# Designing an antibody Fv against a NIPSNAP domain-containing protein

The target is a NIPSNAP domain-containing protein: MITCFIRYEIDPFKKDAFAEYARAWGQVIPRNGVDLIGYFAPHEGSATTAYGVYNIESLAAYEAYRTRLAADPLGQANFDFARRERLFVKEDRVFLKNVSLPHGPKVAP

The starting antibody Fv is: VH: QVQLVESGGGVVQPGRSLRLSCAASGFPFSWMAMHWVRQAPGKGLEWVAVIFDDGRTKYSVDSVKGRFTISRDNSKNTLFLQMNSLRAEDTAVYYCAKIGNGYEAPNALAVWGQGTTVTVSS VL: QSVLTQPPSVSAAPGQKVTISCSGSSSNLEKAEFSWYQQLPGTAPKLLIYDNNKRPSGIPDRFSGSKSGTSTTLGITGLQTGDEADYYCGTYDDDTDHWVFGGGTKLTVL

Predicted complex (target, then binder):
Amino acid sequence: MITCFIRYEIDPFKKDAFAEYARAWGQVIPRNGVDLIGYFAPHEGSATTAYGVYNIESLAAYEAYRTRLAADPLGQANFDFARRERLFVKEDRVFLKNVSLPHGPKVAP
Amino acid sequence: QVQLVESGGGVVQPGRSLRLSCAASGFPFSWMAMHWVRQAPGKGLEWVAVIFDDGRTKYSVDSVKGRFTISRDNSKNTLFLQMNSLRAEDTAVYYCAKIGNGYEAPNALAVWGQGTTVTVSS
Amino acid sequence: QSVLTQPPSVSAAPGQKVTISCSGSSSNLEKAEFSWYQQLPGTAPKLLIYDNNKRPSGIPDRFSGSKSGTSTTLGITGLQTGDEADYYCGTYDDDTDHWVFGGGTKLTVL
Repeated sequence: MITCFIRYEIDPFKKDAFAEYARAWGQVIPRNGVDLIGYFAPHEGSATTAYGVYNIESLAAYEAYRTRLAADPLGQANFDFARRERLFVKEDRVFLKNVSLPHGPKVAP
Repeated sequence: QVQLVESGGGVVQPGRSLRLSCAASGFPFSWMAMHWVRQAPGKGLEWVAVIFDDGRTKYSVDSVKGRFTISRDNSKNTLFLQMNSLRAEDTAVYYCAKIGNGYEAPNALAVWGQGTTVTVSS
Repeated sequence: QSVLTQPPSVSAAPGQKVTISCSGSSSNLEKAEFSWYQQLPGTAPKLLIYDNNKRPSGIPDRFSGSKSGTSTTLGITGLQTGDEADYYCGTYDDDTDHWVFGGGTKLTVL
């Protein structure tokens, strides 16, 4: 089990578009077999930093997940939406191990 | 139609460099991890490296670490393998490959190019 | 590092059945999804079996796969001379984040 953290720098004038993007992933990601923890928009502090966070079994599972997502019309549409809107200035992804859960209890989406 | 076409192979002396390219078409390249697999003459298949869609998450077999760098240009649908400090044991046919789509063969290297030949000899 | 061991060669007569074994060295392969590849002389590998026992579109049902523990077996029935090729098993190794292949098996149809 590994956790993917996607850190976004969003256009500060497009926070509503980010929320729509995130709600679409809230539906699409779980139906493609991934444990979505959530999408997190700026609240206090940075006006532009946002996160998407999910669990996945391995990098092989991540590779397989990407193929399912690419074949999902709603996944394709949401990727195209973010590109057309020029929603992100920057996107960084890191895969981390959760070291605080020694036997890895399942976390509900 | 999904296609992968390798190029850039050749005959080089030990210690020299080559850059291989893989032109991809017929699928959403920027979504997919891409792989290099090689085969020495008369030998079996050896997985070499993978690069994920972000262009930063990369893994390679230990024998090429520090010498080979996998990279990609998503705007041109092209995968690269920069091979430095080449050795005789790097002589092989080099294939680019990817797993199948999300409904067929997602846990197997389902799509292969024709290969490009690298020969390292003095 | 996980090792996949295959016999170097097998042979059978046209119309007969052959099996090709692939034995995994590491217990982490108990969860593995094995794949099988055919390589005809002078060509790139071609996927025959994925997820231990599934066939991609266009692969005839005389090719079959199975898994037992950390090992996998390719079955070929109704052998044809066009089946003469090298056959490789492969899997993703979660411990190394690497793909690994067996050493290959040369099938001869006599």

The site spans a mostly helical stretch from Leu59 to Phe79 and a strand bearing Asp92 and Arg93. Antibody residues are marked VH or VL, and unmarked residues are the target's. Numbering is sequential along each chain.

All structures and outcomes come from computation, not experiment. Each variant is made from and compared with the template, the best design so far.

## VH Trp31Ile, Asp53Leu and Arg56Trp

Q: VH Trp31 lies against Arg66, Leu69, Ala70 and Phe79. VH Asp53 forms salt bridges with Arg66 and Arg93, and VH Arg56 with Asp92. Is this triple substitution predicted to be an improvement?

A: No, a large step backward, with no reliable pose. Removing three salt bridges and an aromatic ring together obscures which loss matters most.

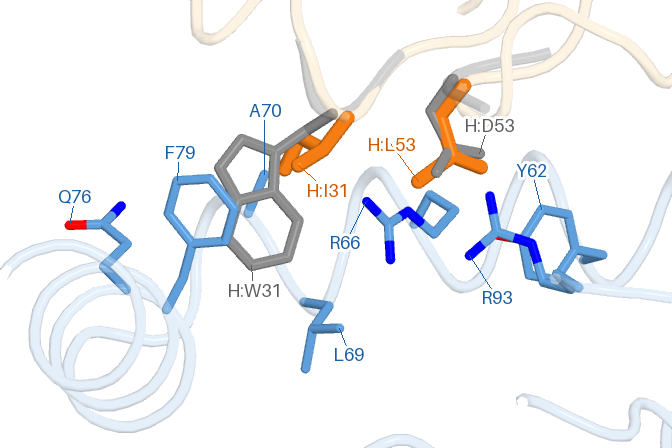
VH Trp31Ile and Asp53Leu are overlaid on the template's pose near Arg66, Phe79 and Arg93, with old side chains gray, new ones orange and target residues blue. Throughout, dashed lines are the polar contacts of just the one model drawn; a bond that most other predictions lack is treated as absent in the text.

## VH Ala33Arg and Gly100Gln

Q: VH Ala33 rests against Glu63, and VH Gly100 grazes Thr67. Is the variant predicted to bind more tightly?

A: No; predicted binding is far weaker, and no convincing pose emerges. Arginine could complement Glu63, but either position may lack room for a long side chain.

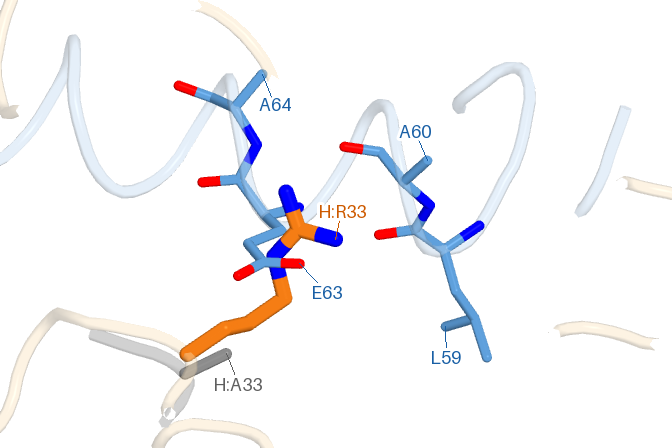
VH Ala33Arg is overlaid on the template's pose near Glu63.

## VH Trp31Phe

Q: VH Trp31 contacts Arg66, Leu69, Ala70 and Phe79. What would you anticipate from phenylalanine?

A: Essentially no predicted change, so the template stays. Packing against Arg66 goes, but the backbone hydrogen bond to it and the other contacts remain. A smaller ring apparently suffices.

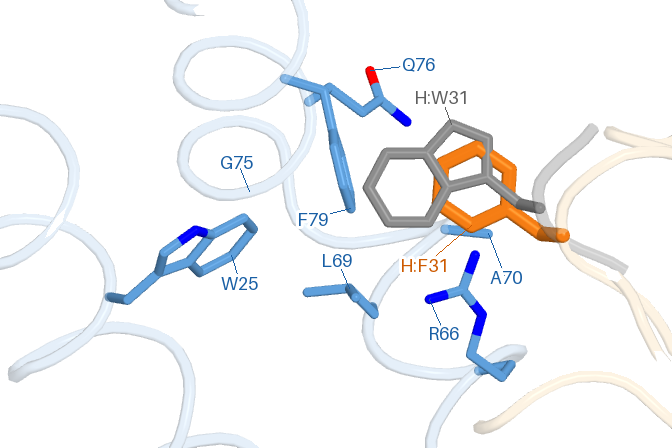
VH Trp31Phe is shown with Arg66, Leu69, Ala70 and Phe79.

## VH Trp31Phe and VL Asp97Asn

Q: VH Trp31 covers that same patch, while VL Asp97 hardly reaches Leu59. How does this pair stack up against the template?

A: Ahead in predicted binding, and it becomes the template. VL Asn97 packs against Leu59, and VH Asp53 gains packing with Tyr62 and Arg66. Since VH Trp31Phe alone is neutral, the gain probably comes from VL Asn97, whose uncharged amide may better suit a hydrophobic neighbour.

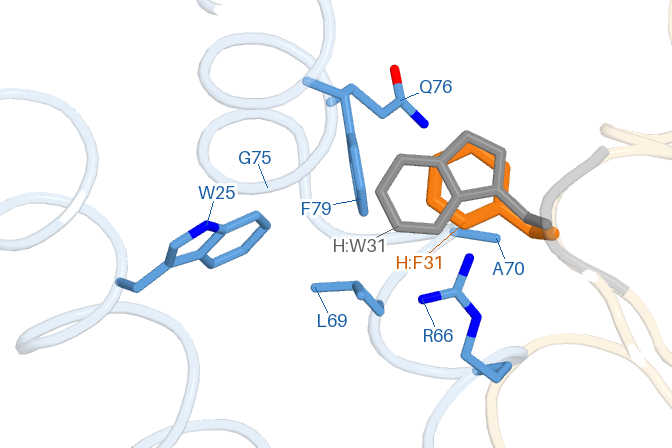
VH Trp31Phe appears beside Leu69, Ala70 and Phe79.

## VH Phe52Trp, VH Tyr103Thr and VL Asp94Tyr

Q: VH Phe52 contacts Leu59 and Tyr62, VH Tyr103 meets Arg68, and VL Asp94 skims Ser58 and Ala60. Is this set affinity-enhancing, affinity-reducing or affinity-neutral?

A: Strongly affinity-reducing in the prediction, with no dependable pose. Tryptophan may crowd the helix, but no substitution is isolated.

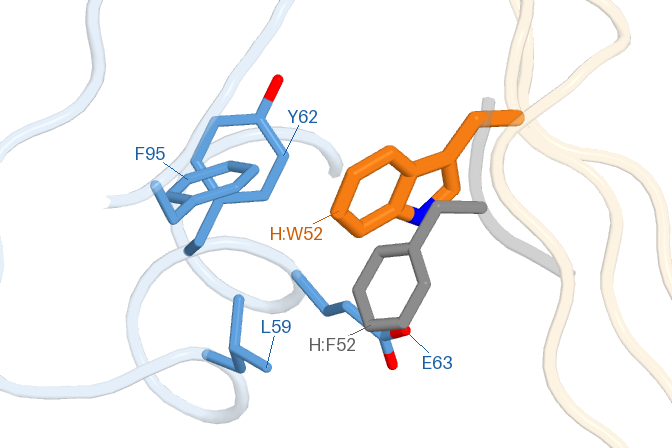
VH Phe52Trp is shown with Leu59 and Tyr62.

## VH Asp53Asn

Q: VH Asp53 hydrogen-bonds to Tyr62 and pairs with Arg66 and Arg93. Is asparagine predicted to be an improvement?

A: No, a large step backward, leaving the pose uncertain. Asparagine is similar in size but neutral, which suggests that the two arginines need a negative partner.

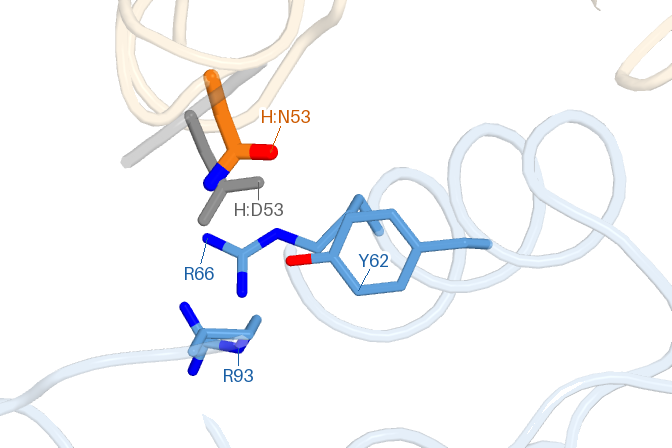
VH Asp53Asn is shown with Tyr62, Arg66 and Arg93.

## VH Ile99Val

Q: VH Ile99 touches Glu63 and Thr67. Is the valine variant expected to bind more tightly?

A: No, predicted binding is essentially unchanged, and the template stays. Valine, one carbon shorter, keeps only the Glu63 contact, so the reach to Thr67 seems dispensable.

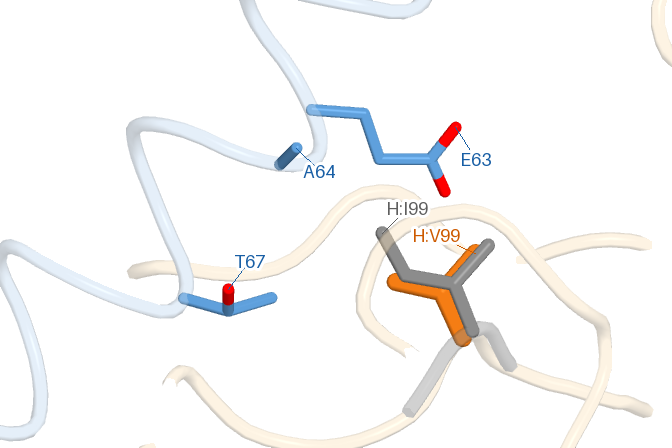
VH Ile99Val appears beside Glu63 and Thr67.

## VH Phe31Gln, Ala33Lys and Tyr103Ala

Q: VH Phe31 covers Leu69, Ala70 and Phe79, VH Ala33 meets Glu63, and VH Tyr103 meets Arg68. What would you anticipate from these substitutions?

A: A steep predicted decline, without a trustworthy pose. Losing two aromatic rings, crowding by lysine, or both could be responsible.

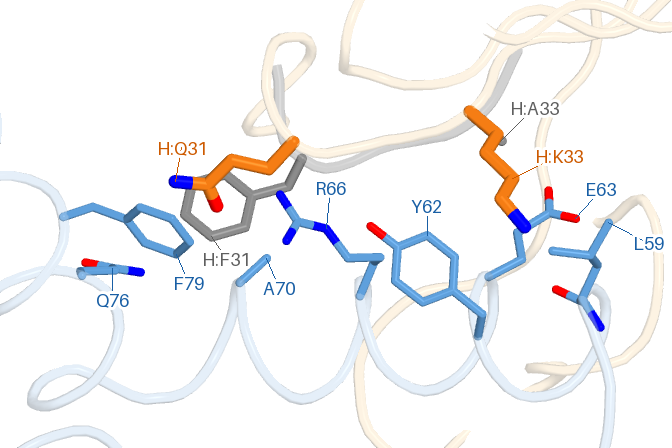
VH Phe31Gln and Ala33Lys are overlaid on the template's pose near Glu63, Ala70 and Phe79.

## VH Ala33Ser, VH Ile99Val and VL Trp99Arg

Q: VH Ala33 touches Glu63, VH Ile99 touches Glu63 and Thr67, and VL Trp99 makes no lasting target contact. How does this variant stack up?

A: Ahead in predicted binding, so all three substitutions enter the template. Glu63 gains a hydrogen bond from VH Ser33 and a salt bridge from VL Arg99, while VH Val99 still lies against it. Valine alone is neutral, so the polar partners probably explain the gain, though their shares are unknown.

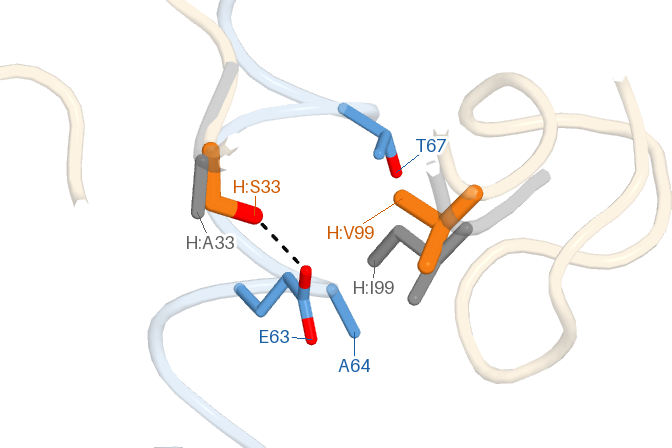
VH Ile99Val and Ala33Ser are shown with Glu63, Ala64 and Thr67.

## VH Gly100Leu

Q: VH Gly100 only brushes Thr67. How would you categorise leucine's effect on affinity?

A: Strongly affinity-reducing, as modelled. Leucine adds no contact, while VH Val99, VH Tyr103 and VH Pro106 lose their packing against Glu63, Ala71 and Thr67, respectively. Glycine may permit a loop shape that bulkier residues disturb.

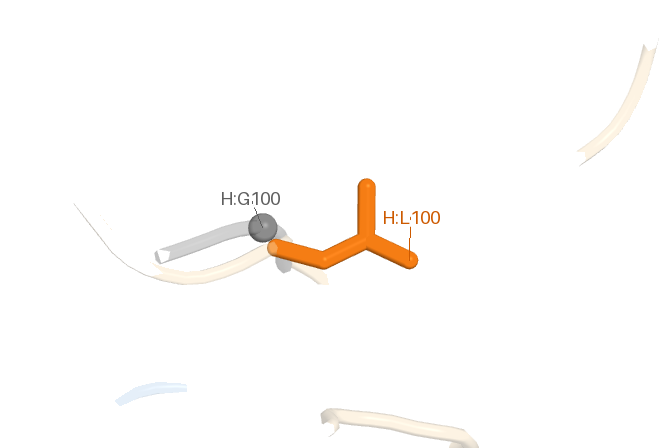
VH Gly100Leu is shown with no target residue close enough to draw.

## VH Asp54Asn

Q: VH Asp54 lies against Arg93 and forms a salt bridge with it. Is asparagine predicted to be an improvement?

A: Yes, and it joins the template. VH Asn54 trades those contacts for a hydrogen bond to the Arg93 backbone. Its amide can donate hydrogen bonds, and with VH Asp53 already pairing with that arginine, a second charge may be unnecessary.

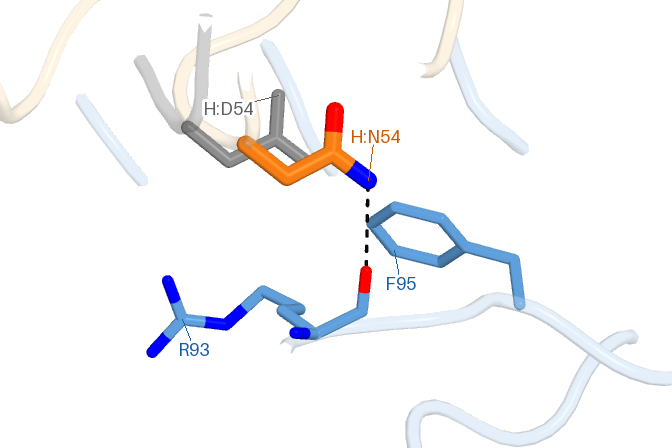
VH Asp54Asn appears beside Arg93 and Phe95.

## VH Asp53Ser

Q: VH Asp53 still engages Tyr62, Arg66 and Arg93. Is the serine variant expected to bind more tightly?

A: No; predicted binding is far weaker. Serine scarcely reaches Tyr62 and Arg66, both salt bridges vanish, and VH Asn54 loses its hydrogen bond. As with asparagine here, the missing charge is the likely cause.

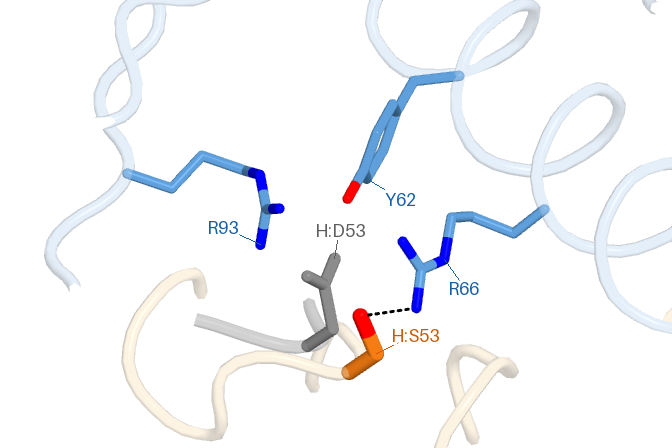
VH Asp53Ser is shown with Tyr62, Arg66 and Arg93.

## VH Met32Asp and Arg56Val

Q: VH Met32 rests on Thr67, and VH Arg56 pairs with Asp92. What would you anticipate from this variant?

A: A predicted decline. VH Asp32 only grazes Arg66 and Thr67, and VH Val56 makes no consistent contact. The lost packing and salt bridge may both contribute.

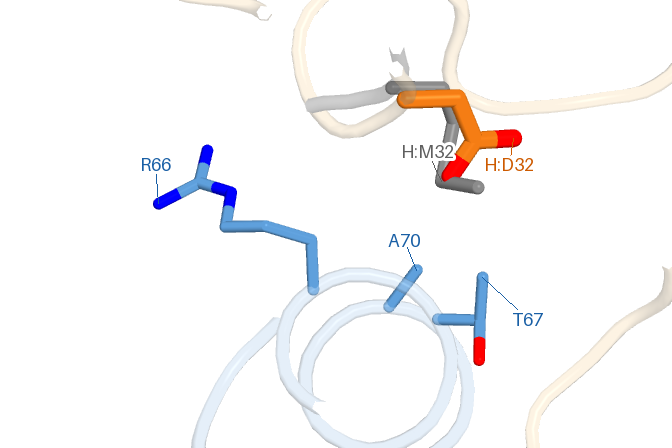
VH Met32Asp appears beside Arg66, Thr67 and Ala70.

## VH Met32Trp, Arg56Tyr and Val99Ile

Q: VH Met32 contacts Thr67, VH Arg56 pairs with Asp92, and VH Val99 touches Glu63. How does this variant stack up?

A: Far behind in predicted binding. Yet VH Trp32 adds Ala70, VH Ile99 regains Thr67, and VH Tyr56 touches Val94 and hydrogen-bonds to Asp92 and the Arg93 backbone. The Asp92 salt bridge and a hydrogen bond from VH Asn107 to Ala60 disappear, but the contacts do not clearly explain so large a drop.

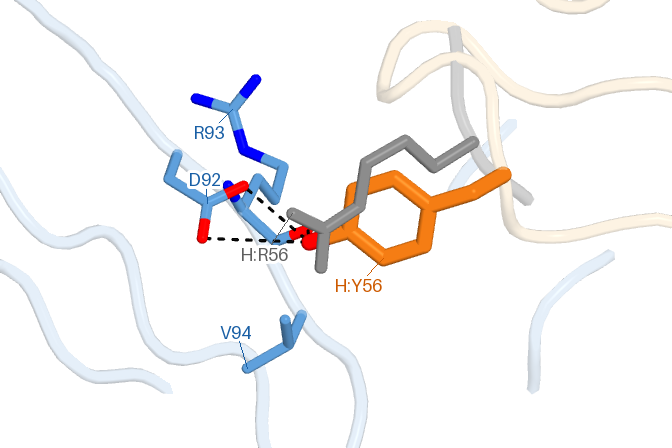
VH Arg56Tyr is shown with Asp92, Arg93 and Val94.

## The resulting design and what the target wants

The best design carries VH Trp31Phe, Ala33Ser, Asp54Asn and Ile99Val with VL Asp97Asn and Trp99Arg. It is predicted to bind far better than the start, through a confidently modelled interface.

Its sequence is: VH: QVQLVESGGGVVQPGRSLRLSCAASGFPFSFMSMHWVRQAPGKGLEWVAVIFDNGRTKYSVDSVKGRFTISRDNSKNTLFLQMNSLRAEDTAVYYCAKVGNGYEAPNALAVWGQGTTVTVSS VL: QSVLTQPPSVSAAPGQKVTISCSGSSSNLEKAEFSWYQQLPGTAPKLLIYDNNKRPSGIPDRFSGSKSGTSTTLGITGLQTGDEADYYCGTYDDDTNHRVFGGGTKLTVL

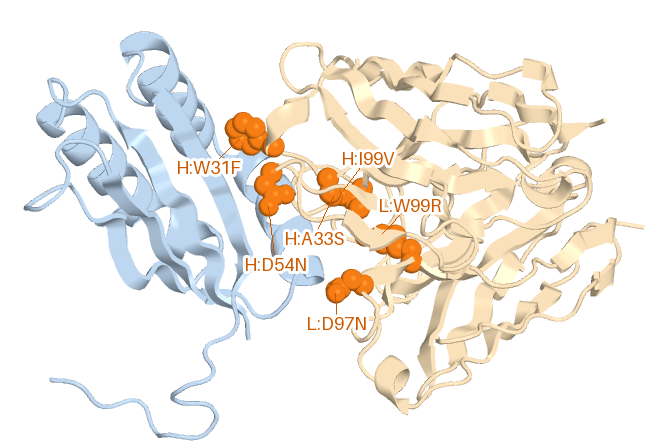
The whole complex shows the target in pale blue, the antibody in pale orange and the substituted side chains as orange spheres.

The predictions favor aspartate at VH 53, facing Arg66 and Arg93, with a neutral amide beside it at VH 54. Around Glu63, they favor serine at VH 33 together with arginine at VL 99, plus a modest aliphatic residue at VH 99. Phenylalanine or tryptophan at VH 31 suits the Leu69, Ala70 and Phe79 patch, and asparagine at VL 97 suits Leu59.

They argue against removing the charge at VH 53 or adding bulk at VH Gly100. Less certainly, because the evidence comes from combined substitutions, they favor keeping VH Met32, Phe52, Arg56 and Tyr103, and avoiding long, positive side chains at VH 33.